Designing a minibinder against a bacterial TPM domain-containing protein

The starting design is a 71-residue minibinder with two helices and two strands, and it has no confidently predicted way of sitting on its target, a bacterial TPM domain-containing protein. All structures and binding outcomes described here come from computer prediction, not from measurement.

Target sequence: MSGAKQFFNQQQQQEILAAIQKAESLTSGEIRLHLEDHCKGDPFQRGLALFAKLKMHTTAEKNGVLFYLAVVDHKFAIIADEGIHQKVPEGFWDAIKDGMREQFMQAEFLKGLIDGITAAGQQLGAHFPRQSNDKNELSDEISFGNEN

Starting design: QEKAEEFLRLAVRAYYEFRERGGKAPVFPVLPPDGRPVWIFFLGWDDDDDDEEDFRAFLASLARRLEEEEE

Folding the sequences together gives this model.
């Protein structure tokens, strides 16, 4: 039955992609979303492995942000590179995670995720404004794990 | 060896910050082999989730890796 690929319908996935693209349009930073059914094993090692798999660590300014959901396990994570983490105000990630968790507990998954992406994008734009030689990839597609 | 001990120290500090915040995860540093930290928040969204249990499991896994590296 429905797994990570069906957690958001096609319209909802397009809204998420639009939010990511909007956030990235003003910054050299990267925002990605990874969805999978289960977070098996050590969730912190899983998040690190996904960050590397998606090449989030390769930005020149250490400003990648990964949003992660394990939709069957009801777990989520935000993974932030050192550059953006050092720039955000104290308590910024706490506010995002608390707001997302509250929305997820009410089954408002799309709203919570878009709000979190938007907030991260505002900090990225403020601290890492897009420069003339930045590459803007058209495909910030949602990443899915455990496909099959 | 020294990097592994630094990881453990940082992870233990993050665990105590997590405890002080009433079980809501603080920023947690994880250092990949290249020595550049990334910062992870990991949470559940069920009413009865115990994110502390996940965090303790991570610390135990880290401690096992440190022991294996010494062998």
């Amino acid at each position: 039955m429905s797994g990570a690929k069906q957690f958001f319908n096609q319209q909802q996935q397009q809204e998420i992609l639009a939010a990511i693209q909007k956030a990235e349009s003003l910054t050299s930073g990267e925002i990605r979303l990874h969805l999978e059914d289960h977070c098996k094993g050590d969730p912190f090692q899983r998040g690190l492995a996904l960050f590397a798999k998606l090449k989030m660590h390769t930005t020149a300014e250490k400003n990648g942000v990964l949003f992660y959901l394990a939709v069957v396990d009801h777990k989520f994570a935000i993974i932030a590179d050192e550059g953006i983490h050092q720039k955000v105000p104290e308590g910024f990630w706490d506010a995002i995670k608390d707001g997302m968790r509250e929305q997820f507990m009410q089954a408002e998954f799309l709203k919570g995720l878009i709000d979190g992406i938007t907030a991260a994008g505002q900090q990225l734009g403020a601290h890492f404004p897009r420069q003339s030689n930045d590459k803007n990839e058209l495909s910030d597609e949602i990443s899915f794990g455990n496909e099959n | 060896q020294e990097k592994a001990e630094e990881f453990l120290r940082l992870a233990v500090r993050a665990y105590y910050e997590f405890r002080e915040r009433g079980g809501k995860a603080p920023v947690f540093p994880v250092l990949p082999p290249d020595g550049r930290p990334v910062w992870i928040f990991f949470l559940g969204w069920d009413d009865d989730d115990d994110d502390e249990e996940d965090f303790r499991a991570f610390l135990a896994s880290l401690a096992r890796r440190l022991e294996e590296e010494e062998e």

Each mutant is built on the running best and compared with it. Mutations are always in the binder.

The first mutant changes proline 32 to leucine and leucine 43 to valine, and is predicted to bind better. A defined pose appears. Leu32, in the binder's first strand, rests against target Leu48 and His57. Val43, in the second strand, forms a backbone hydrogen bond with target Phe76 and lies against that residue and Lys97. Valine favors strands and proline tends to interrupt them, so either mutation could help the binder present an orderly strand edge. Both are carried forward.

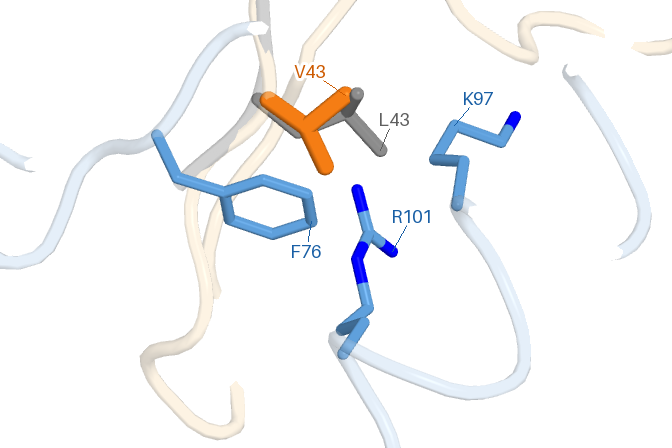
Leucine 43 to valine near target Phe76, Lys97 and Arg101, with the old side chain gray, the new one orange and target residues blue. These views use one predicted model apiece and draw its polar contacts as dashes; the text goes by what most predictions agree on, which may be fewer bonds.

Changing arginine 21 to phenylalanine and tryptophan 45 to phenylalanine gives a mutant that is predicted to bind worse, and the pose becomes uncertain. In the running best, Arg21 on the first helix makes a salt bridge with target Asp94, although it also lies near the positive Lys97. Trp45, in the loop after the second strand, nestles among target His74, Lys75, Phe76, Phe104 and Phe109. Phenylalanine cannot form the salt bridge and would fill less of that aromatic pocket, so either loss may matter.

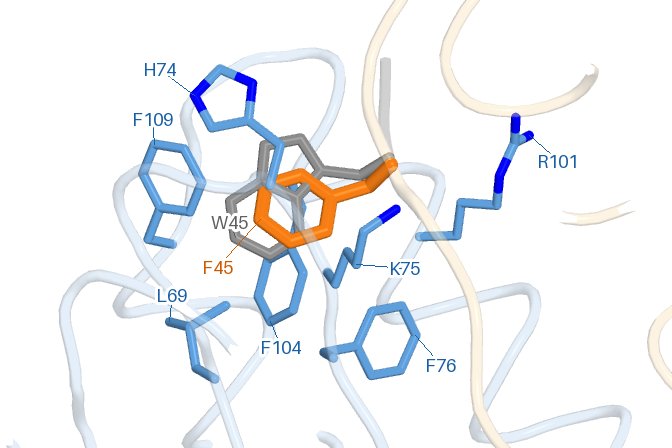
Tryptophan 45 to phenylalanine, with target His74, Lys75, Phe76, Phe104 and Phe109.

With proline 37 to arginine and phenylalanine 58 to arginine, predicted binding is worse and no reliable pose remains. Pro37, early in the second strand, had touched target Glu82, while Phe58 on the second helix had covered target Asp42 and Phe44. The nearby acids might seem to invite arginine, but a charged group is probably a poor cover for Phe44. The two effects cannot be separated.

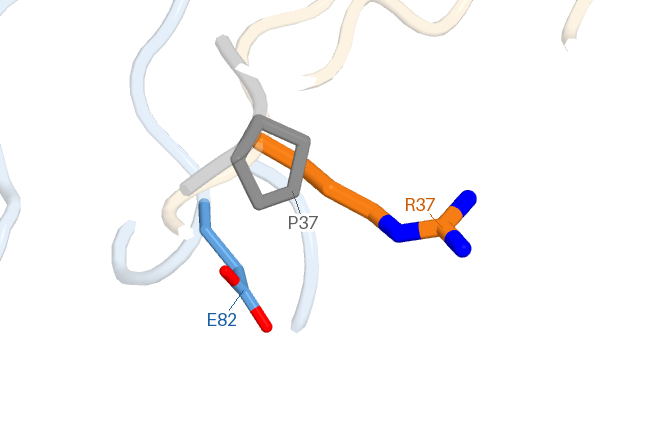
Proline 37 to arginine beside target Glu82.

The mutant combining phenylalanine 7 to leucine with tryptophan 45 to serine is also predicted to bind worse, again without a settled pose. Phe7, on the first helix, only grazed target Gln45. The likelier cause is the loss of Trp45, since a small polar serine would leave the pocket by target Phe76, Phe104 and Phe109 largely empty.

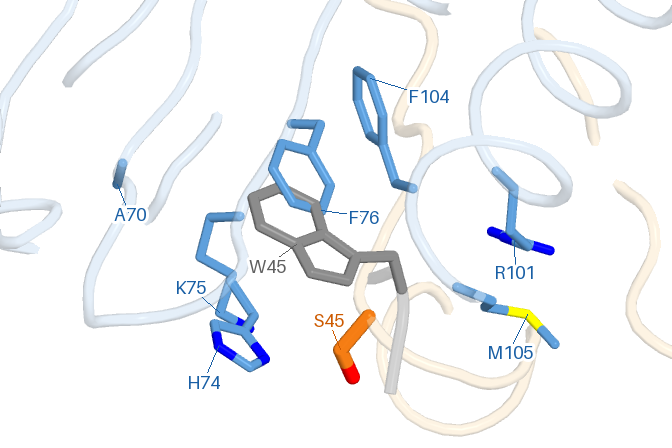
Tryptophan 45 to serine, with target His74, Lys75, Phe76, Arg101 and Phe104.

Arginine 21 to histidine, valine 30 to leucine and glycine 44 to tryptophan together make the predicted binding worse. The model no longer places the binder with confidence. Histidine is shorter than arginine and mostly neutral, making it a weak partner for target Asp94. Val30, in the first strand, had leaned on target Leu48. Gly44 had ended the second strand with a backbone hydrogen bond to target Arg101, and tryptophan may be too bulky there.

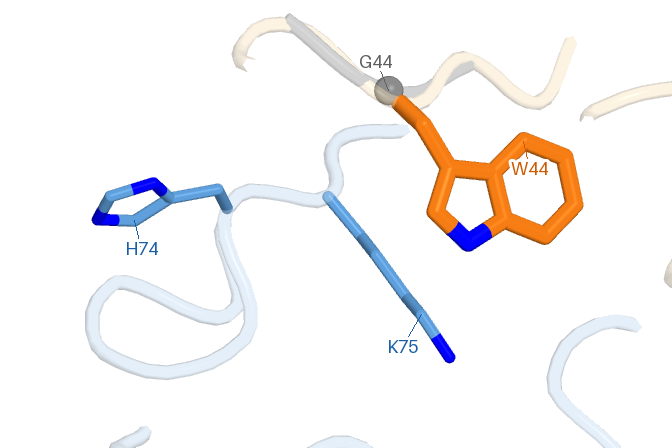
Glycine 44 to tryptophan near target His74 and Lys75.

The next mutant carries alanine 25 to isoleucine, valine 30 to serine and arginine 36 to tyrosine, and the prediction is for worse binding, with no dependable pose. Ala25, in a loop, had hardly reached target Lys97. Arg36, at the start of the second strand, had done much more, forming a salt bridge with target Asp81 and a hydrogen bond to the His57 backbone, despite the like charge of nearby Lys62. Tyrosine gives up the charge pairing, and serine puts a polar group where Val30 met target Leu48. Both are plausible costs.

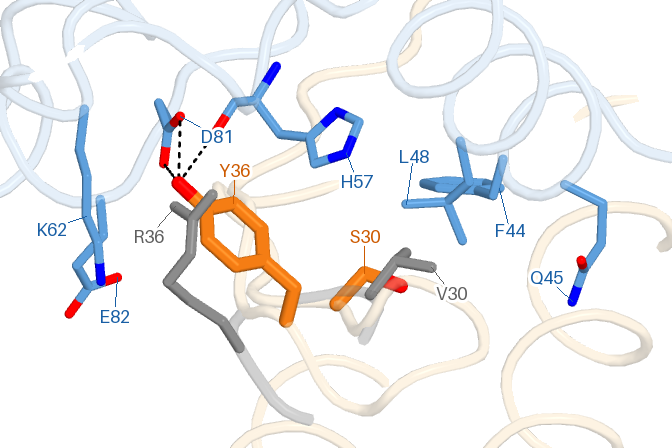
Arginine 36 to tyrosine and valine 30 to serine, with target Phe44, Leu48, His57, Lys62, Asp81 and Glu82.

Phenylalanine 7 to histidine, valine 27 to alanine and phenylalanine 58 to methionine yield a mutant that is predicted to bind better. The contacts do not readily explain this. His7 has no lasting contact with the target, and Ala27, in a loop, gives up target Trp93 and just brushes His85. Met58 leaves target Asp42 but stays on Phe44, which a flexible hydrophobic side chain should suit. Elsewhere, binder Arg21 gains contact with target Glu90, while binder Trp39 and Phe42 lose some packing. All three mutations join the running best.

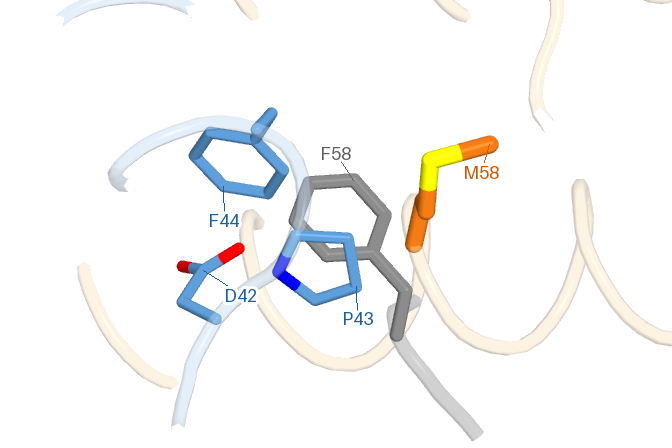
Phenylalanine 58 to methionine beside target Asp42, Pro43 and Phe44.

Predicted binding is better again with alanine 25 to proline, proline 37 to isoleucine and aspartate 54 to leucine. Where Pro37 simply lay against target Glu82, Ile37 makes a backbone hydrogen bond with it. Isoleucine has the backbone NH that proline lacks and is at home in a strand, so longer strand pairing is a reasonable explanation, though it is not tested alone. Pro25 only skims target Asp94 and Lys97, and Leu54 on the second helix loses the faint contact that aspartate had with target Lys75. The three mutations are kept.

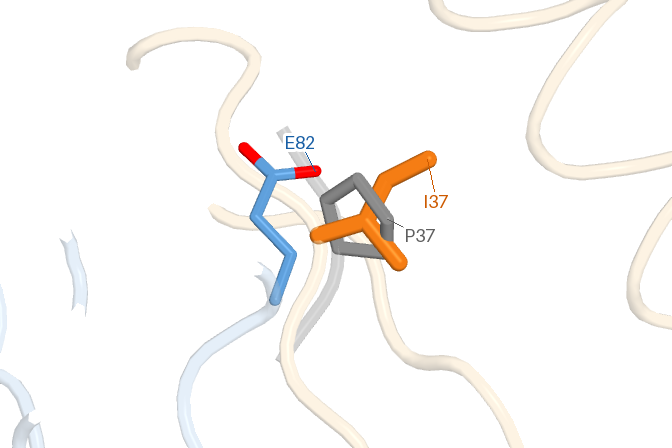
Proline 37 to isoleucine next to target Glu82.

Valine 38 to serine, on its own, is predicted to bind far worse. Val38, in the second strand, had pressed against target Phe51, Ile79 and Asp81, and without it there is no confident pose. Serine is smaller, polar and less inclined to form a strand. The result suggests that hydrophobic cover for this patch is central to the interface.

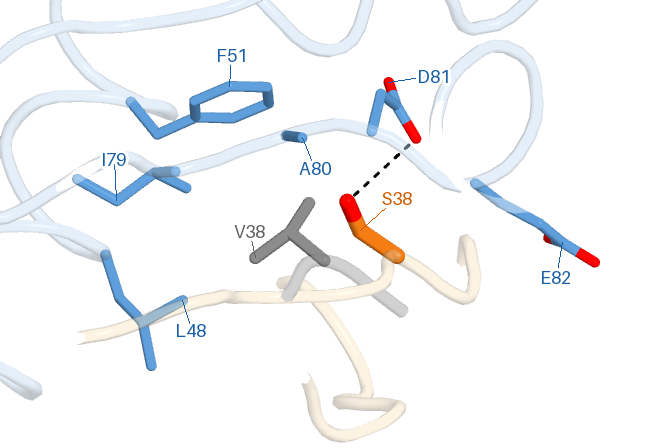
Valine 38 to serine, with target Phe51, Ile79, Ala80 and Asp81.

A mutant with alanine 27 to threonine, valine 30 to alanine and phenylalanine 42 to leucine is predicted to bind worse. Thr27 gains packing against target His85 and Trp93, but the other two positions give ground. Ala30 keeps target Leu48 and loses Phe44. Leu42, in the second strand, keeps target Pro43 and loses Tyr68 and Lys75. The backbone bond between binder Ile37 and target Glu82 also disappears. These losses apparently outweigh the gain in the loop.

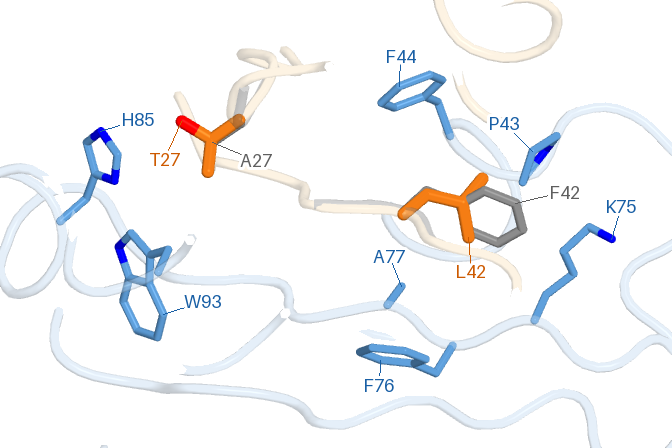
Phenylalanine 42 to leucine and alanine 27 to threonine, with target Pro43, Lys75, Ala77, His85 and Trp93.

Pairing phenylalanine 41 to leucine with phenylalanine 42 to methionine leads to better predicted binding. Leu41 preserves the backbone bond to target Ile78 and the packing on Trp93 and Lys97, while dropping contact with Asp94. Met42 retains target Pro43 and Tyr68 and trades Lys75 for Ala77. Its unbranched chain may reach into this space in a way that leucine could not. A salt bridge also forms between binder Asp51 and target Arg101. Both mutations pass into the running best.

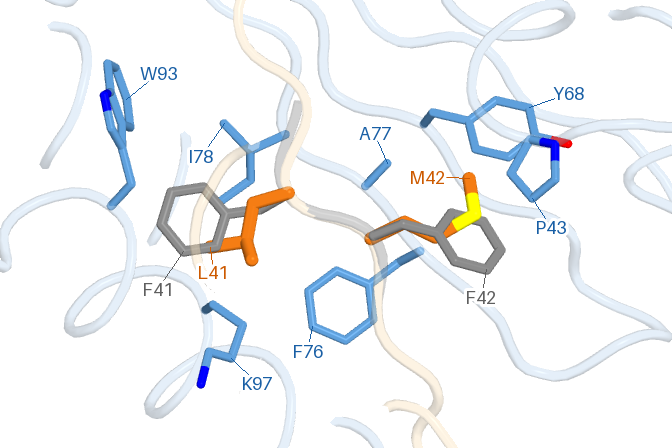
Phenylalanine 41 to leucine and phenylalanine 42 to methionine, with target Pro43, Tyr68, Ala77, Ile78, Trp93 and Lys97.

When valine 38 to glutamate comes with aspartate 46 to threonine and methionine 58 to tryptophan, the mutant is predicted to bind far worse and has no trustworthy pose. In the earlier arrangement, glutamate would bring a negative charge to hydrophobic target Phe51 and Ile79, next to the already negative Asp81. Given the serine result, this is the leading suspect. However, the loop residue Asp46 had hydrogen-bonded to target His74, and tryptophan adds bulk where Met58 met target Phe44, so those mutations may contribute.

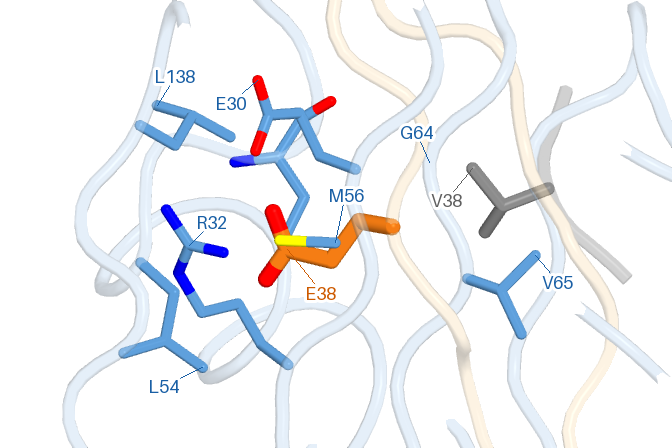
Valine 38 to glutamate, with the mutant laid onto the earlier design's pose and target Glu30, Arg32, Leu54, Met56 and Val65 drawn.

Arginine 21 to isoleucine plus aspartate 49 to glutamine comes out worse in predicted binding. Each mutation removes a salt bridge. Ile21 makes no persistent contact where arginine paired with target Asp94. Gln49, on the second helix, scarcely reaches target Arg101, whereas aspartate paired with Lys75. A new bridge from binder Lys24 to target Asp98 seems not to compensate.

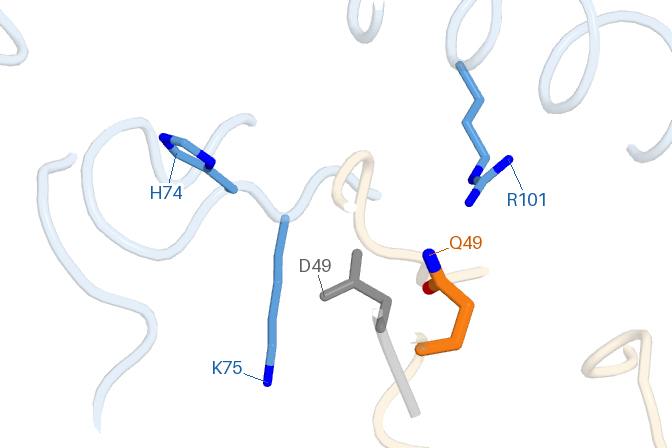
Aspartate 49 to glutamine near target His74, Lys75 and Arg101.

The combination of valine 30 to glutamine, isoleucine 40 to leucine and leucine 41 to valine is predicted to bind worse. Gln30 still meets target Phe44 and Leu48, but offers a polar amide to a hydrophobic surface. Leu40, in the second strand, holds on to target Ile79 and loses Phe44. Val41 keeps leucine's contacts and adds packing on target Ile78, while binder Asp51 loses its bridge to target Arg101. A poorer match around Phe44 is one possible reason.

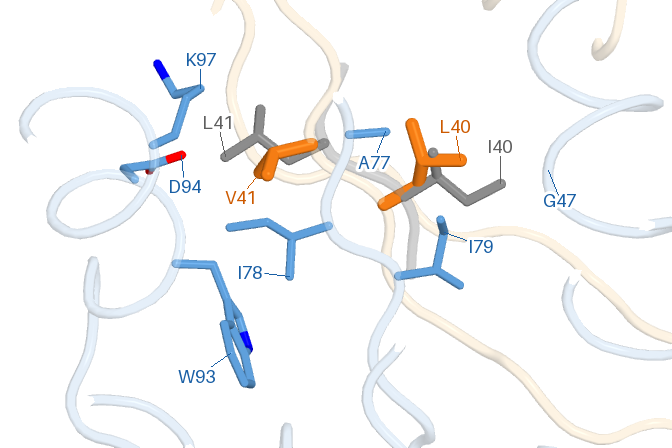
Leucine 41 to valine and isoleucine 40 to leucine, with target Gly47, Ile78, Ile79, Trp93 and Lys97.

The single mutation valine 38 to isoleucine is predicted to bind better. Ile38 stays on target Phe51 and Asp81, although it no longer packs against Ile79. Isoleucine keeps valine's branched, hydrophobic character, which serine and glutamate lack, and its extra carbon may seat the binder a little differently. Consistent with that, binder Arg36 gains a hydrogen bond to target Thr59, and binder Ser61 and Arg64 engage target Asp42, while the bridge from binder Asp49 to target Lys75 is lost. Ile38 is carried forward.

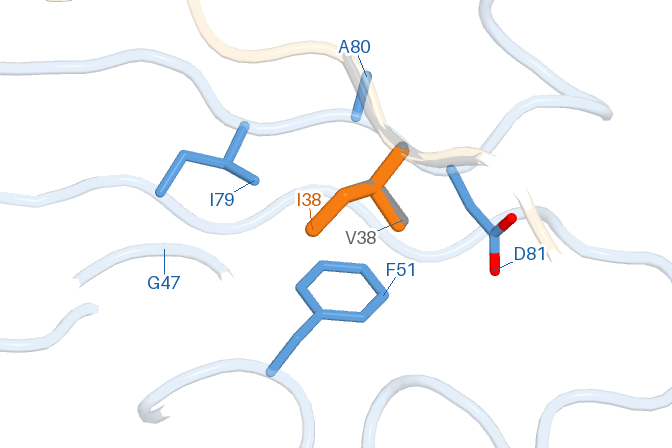
Valine 38 to isoleucine, with target Gly47, Phe51, Ile79 and Asp81.

With tryptophan 39 to leucine and methionine 42 to tryptophan, the prediction is for far worse binding. Leu39, in the second strand, keeps the backbone bond to target Ala80 and the contact with His85. Trp42 still touches target Cys39, Pro43 and Tyr68, and swaps Ala77 for Lys75 and Phe76. These local changes hardly explain so large a drop. Further along, however, binder Arg36 loses its hydrogen bonds to target Thr59, and binder Ile37 loses its backbone pairing with target Glu82. The large ring at 42, or the smaller side chain at 39, may shift the strand.

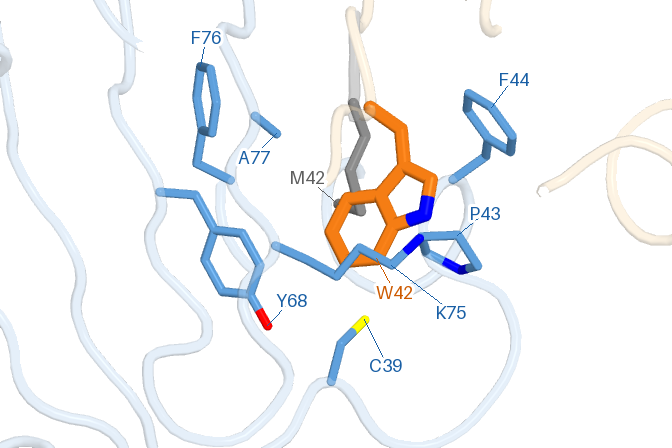
Methionine 42 to tryptophan, with target Cys39, Pro43, Tyr68, Lys75, Phe76 and Ala77.

The best design overall is the mutant that introduced valine 38 to isoleucine. It differs from the start by His7, Pro25, Ala27, Leu32, Ile37, Ile38, Leu41, Met42, Val43, Leu54 and Met58. It has a confident modelled interface and is predicted to bind far better than the starting design.

Final design: QEKAEEHLRLAVRAYYEFRERGGKPPAFPVLLPDGRIIWILMVGWDDDDDDEELFRAMLASLARRLEEEEE

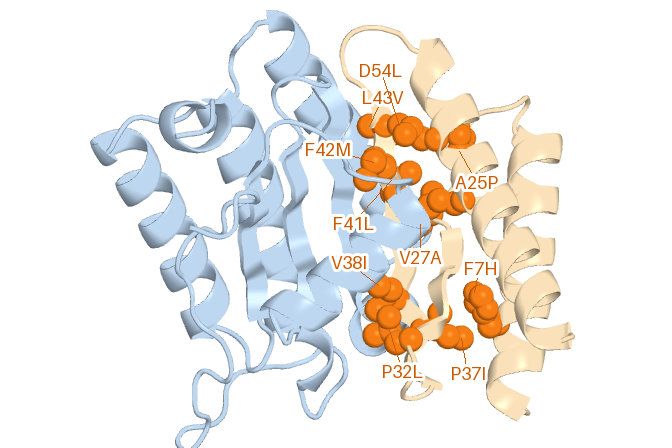
The whole final complex, with the target pale blue, the binder pale orange and side chains that differ from the start as orange spheres.

For this target, the predictions favor a binder that lays a strand along the target's own. Binder positions 37, 39, 41, 43 and 45 pair through their backbones with target Glu82, Ala80, Ile78, Phe76 and His74. The clearest side-chain preference is at 38, where a branched hydrophobic residue covers target Phe51, with isoleucine ahead of valine. Evidence elsewhere comes from combined mutations and is less certain. It favors isoleucine at 37 and 40, leucine at 41, flexible methionine at 42, valine at 43 and a large tryptophan at 45 for the aromatic pocket, with Trp39 and Gly44 left in place. Binder Val30, Leu32 and Met58 supply moderately sized hydrophobic cover for target Phe44 and Leu48.

Around this core, the predictions favor arginine at binder positions 21 and 36, facing target Asp94 and Asp81. Binder Asp51 and Arg64 add charge pairs with target Arg101 and Asp42. The predictions weigh against polar or charged residues at 38, and more tentatively against polar or charged residues at 30 and 58, a smaller side chain at 45, tryptophan at 42, 44 or 58, and the loss of Arg21 or Arg36.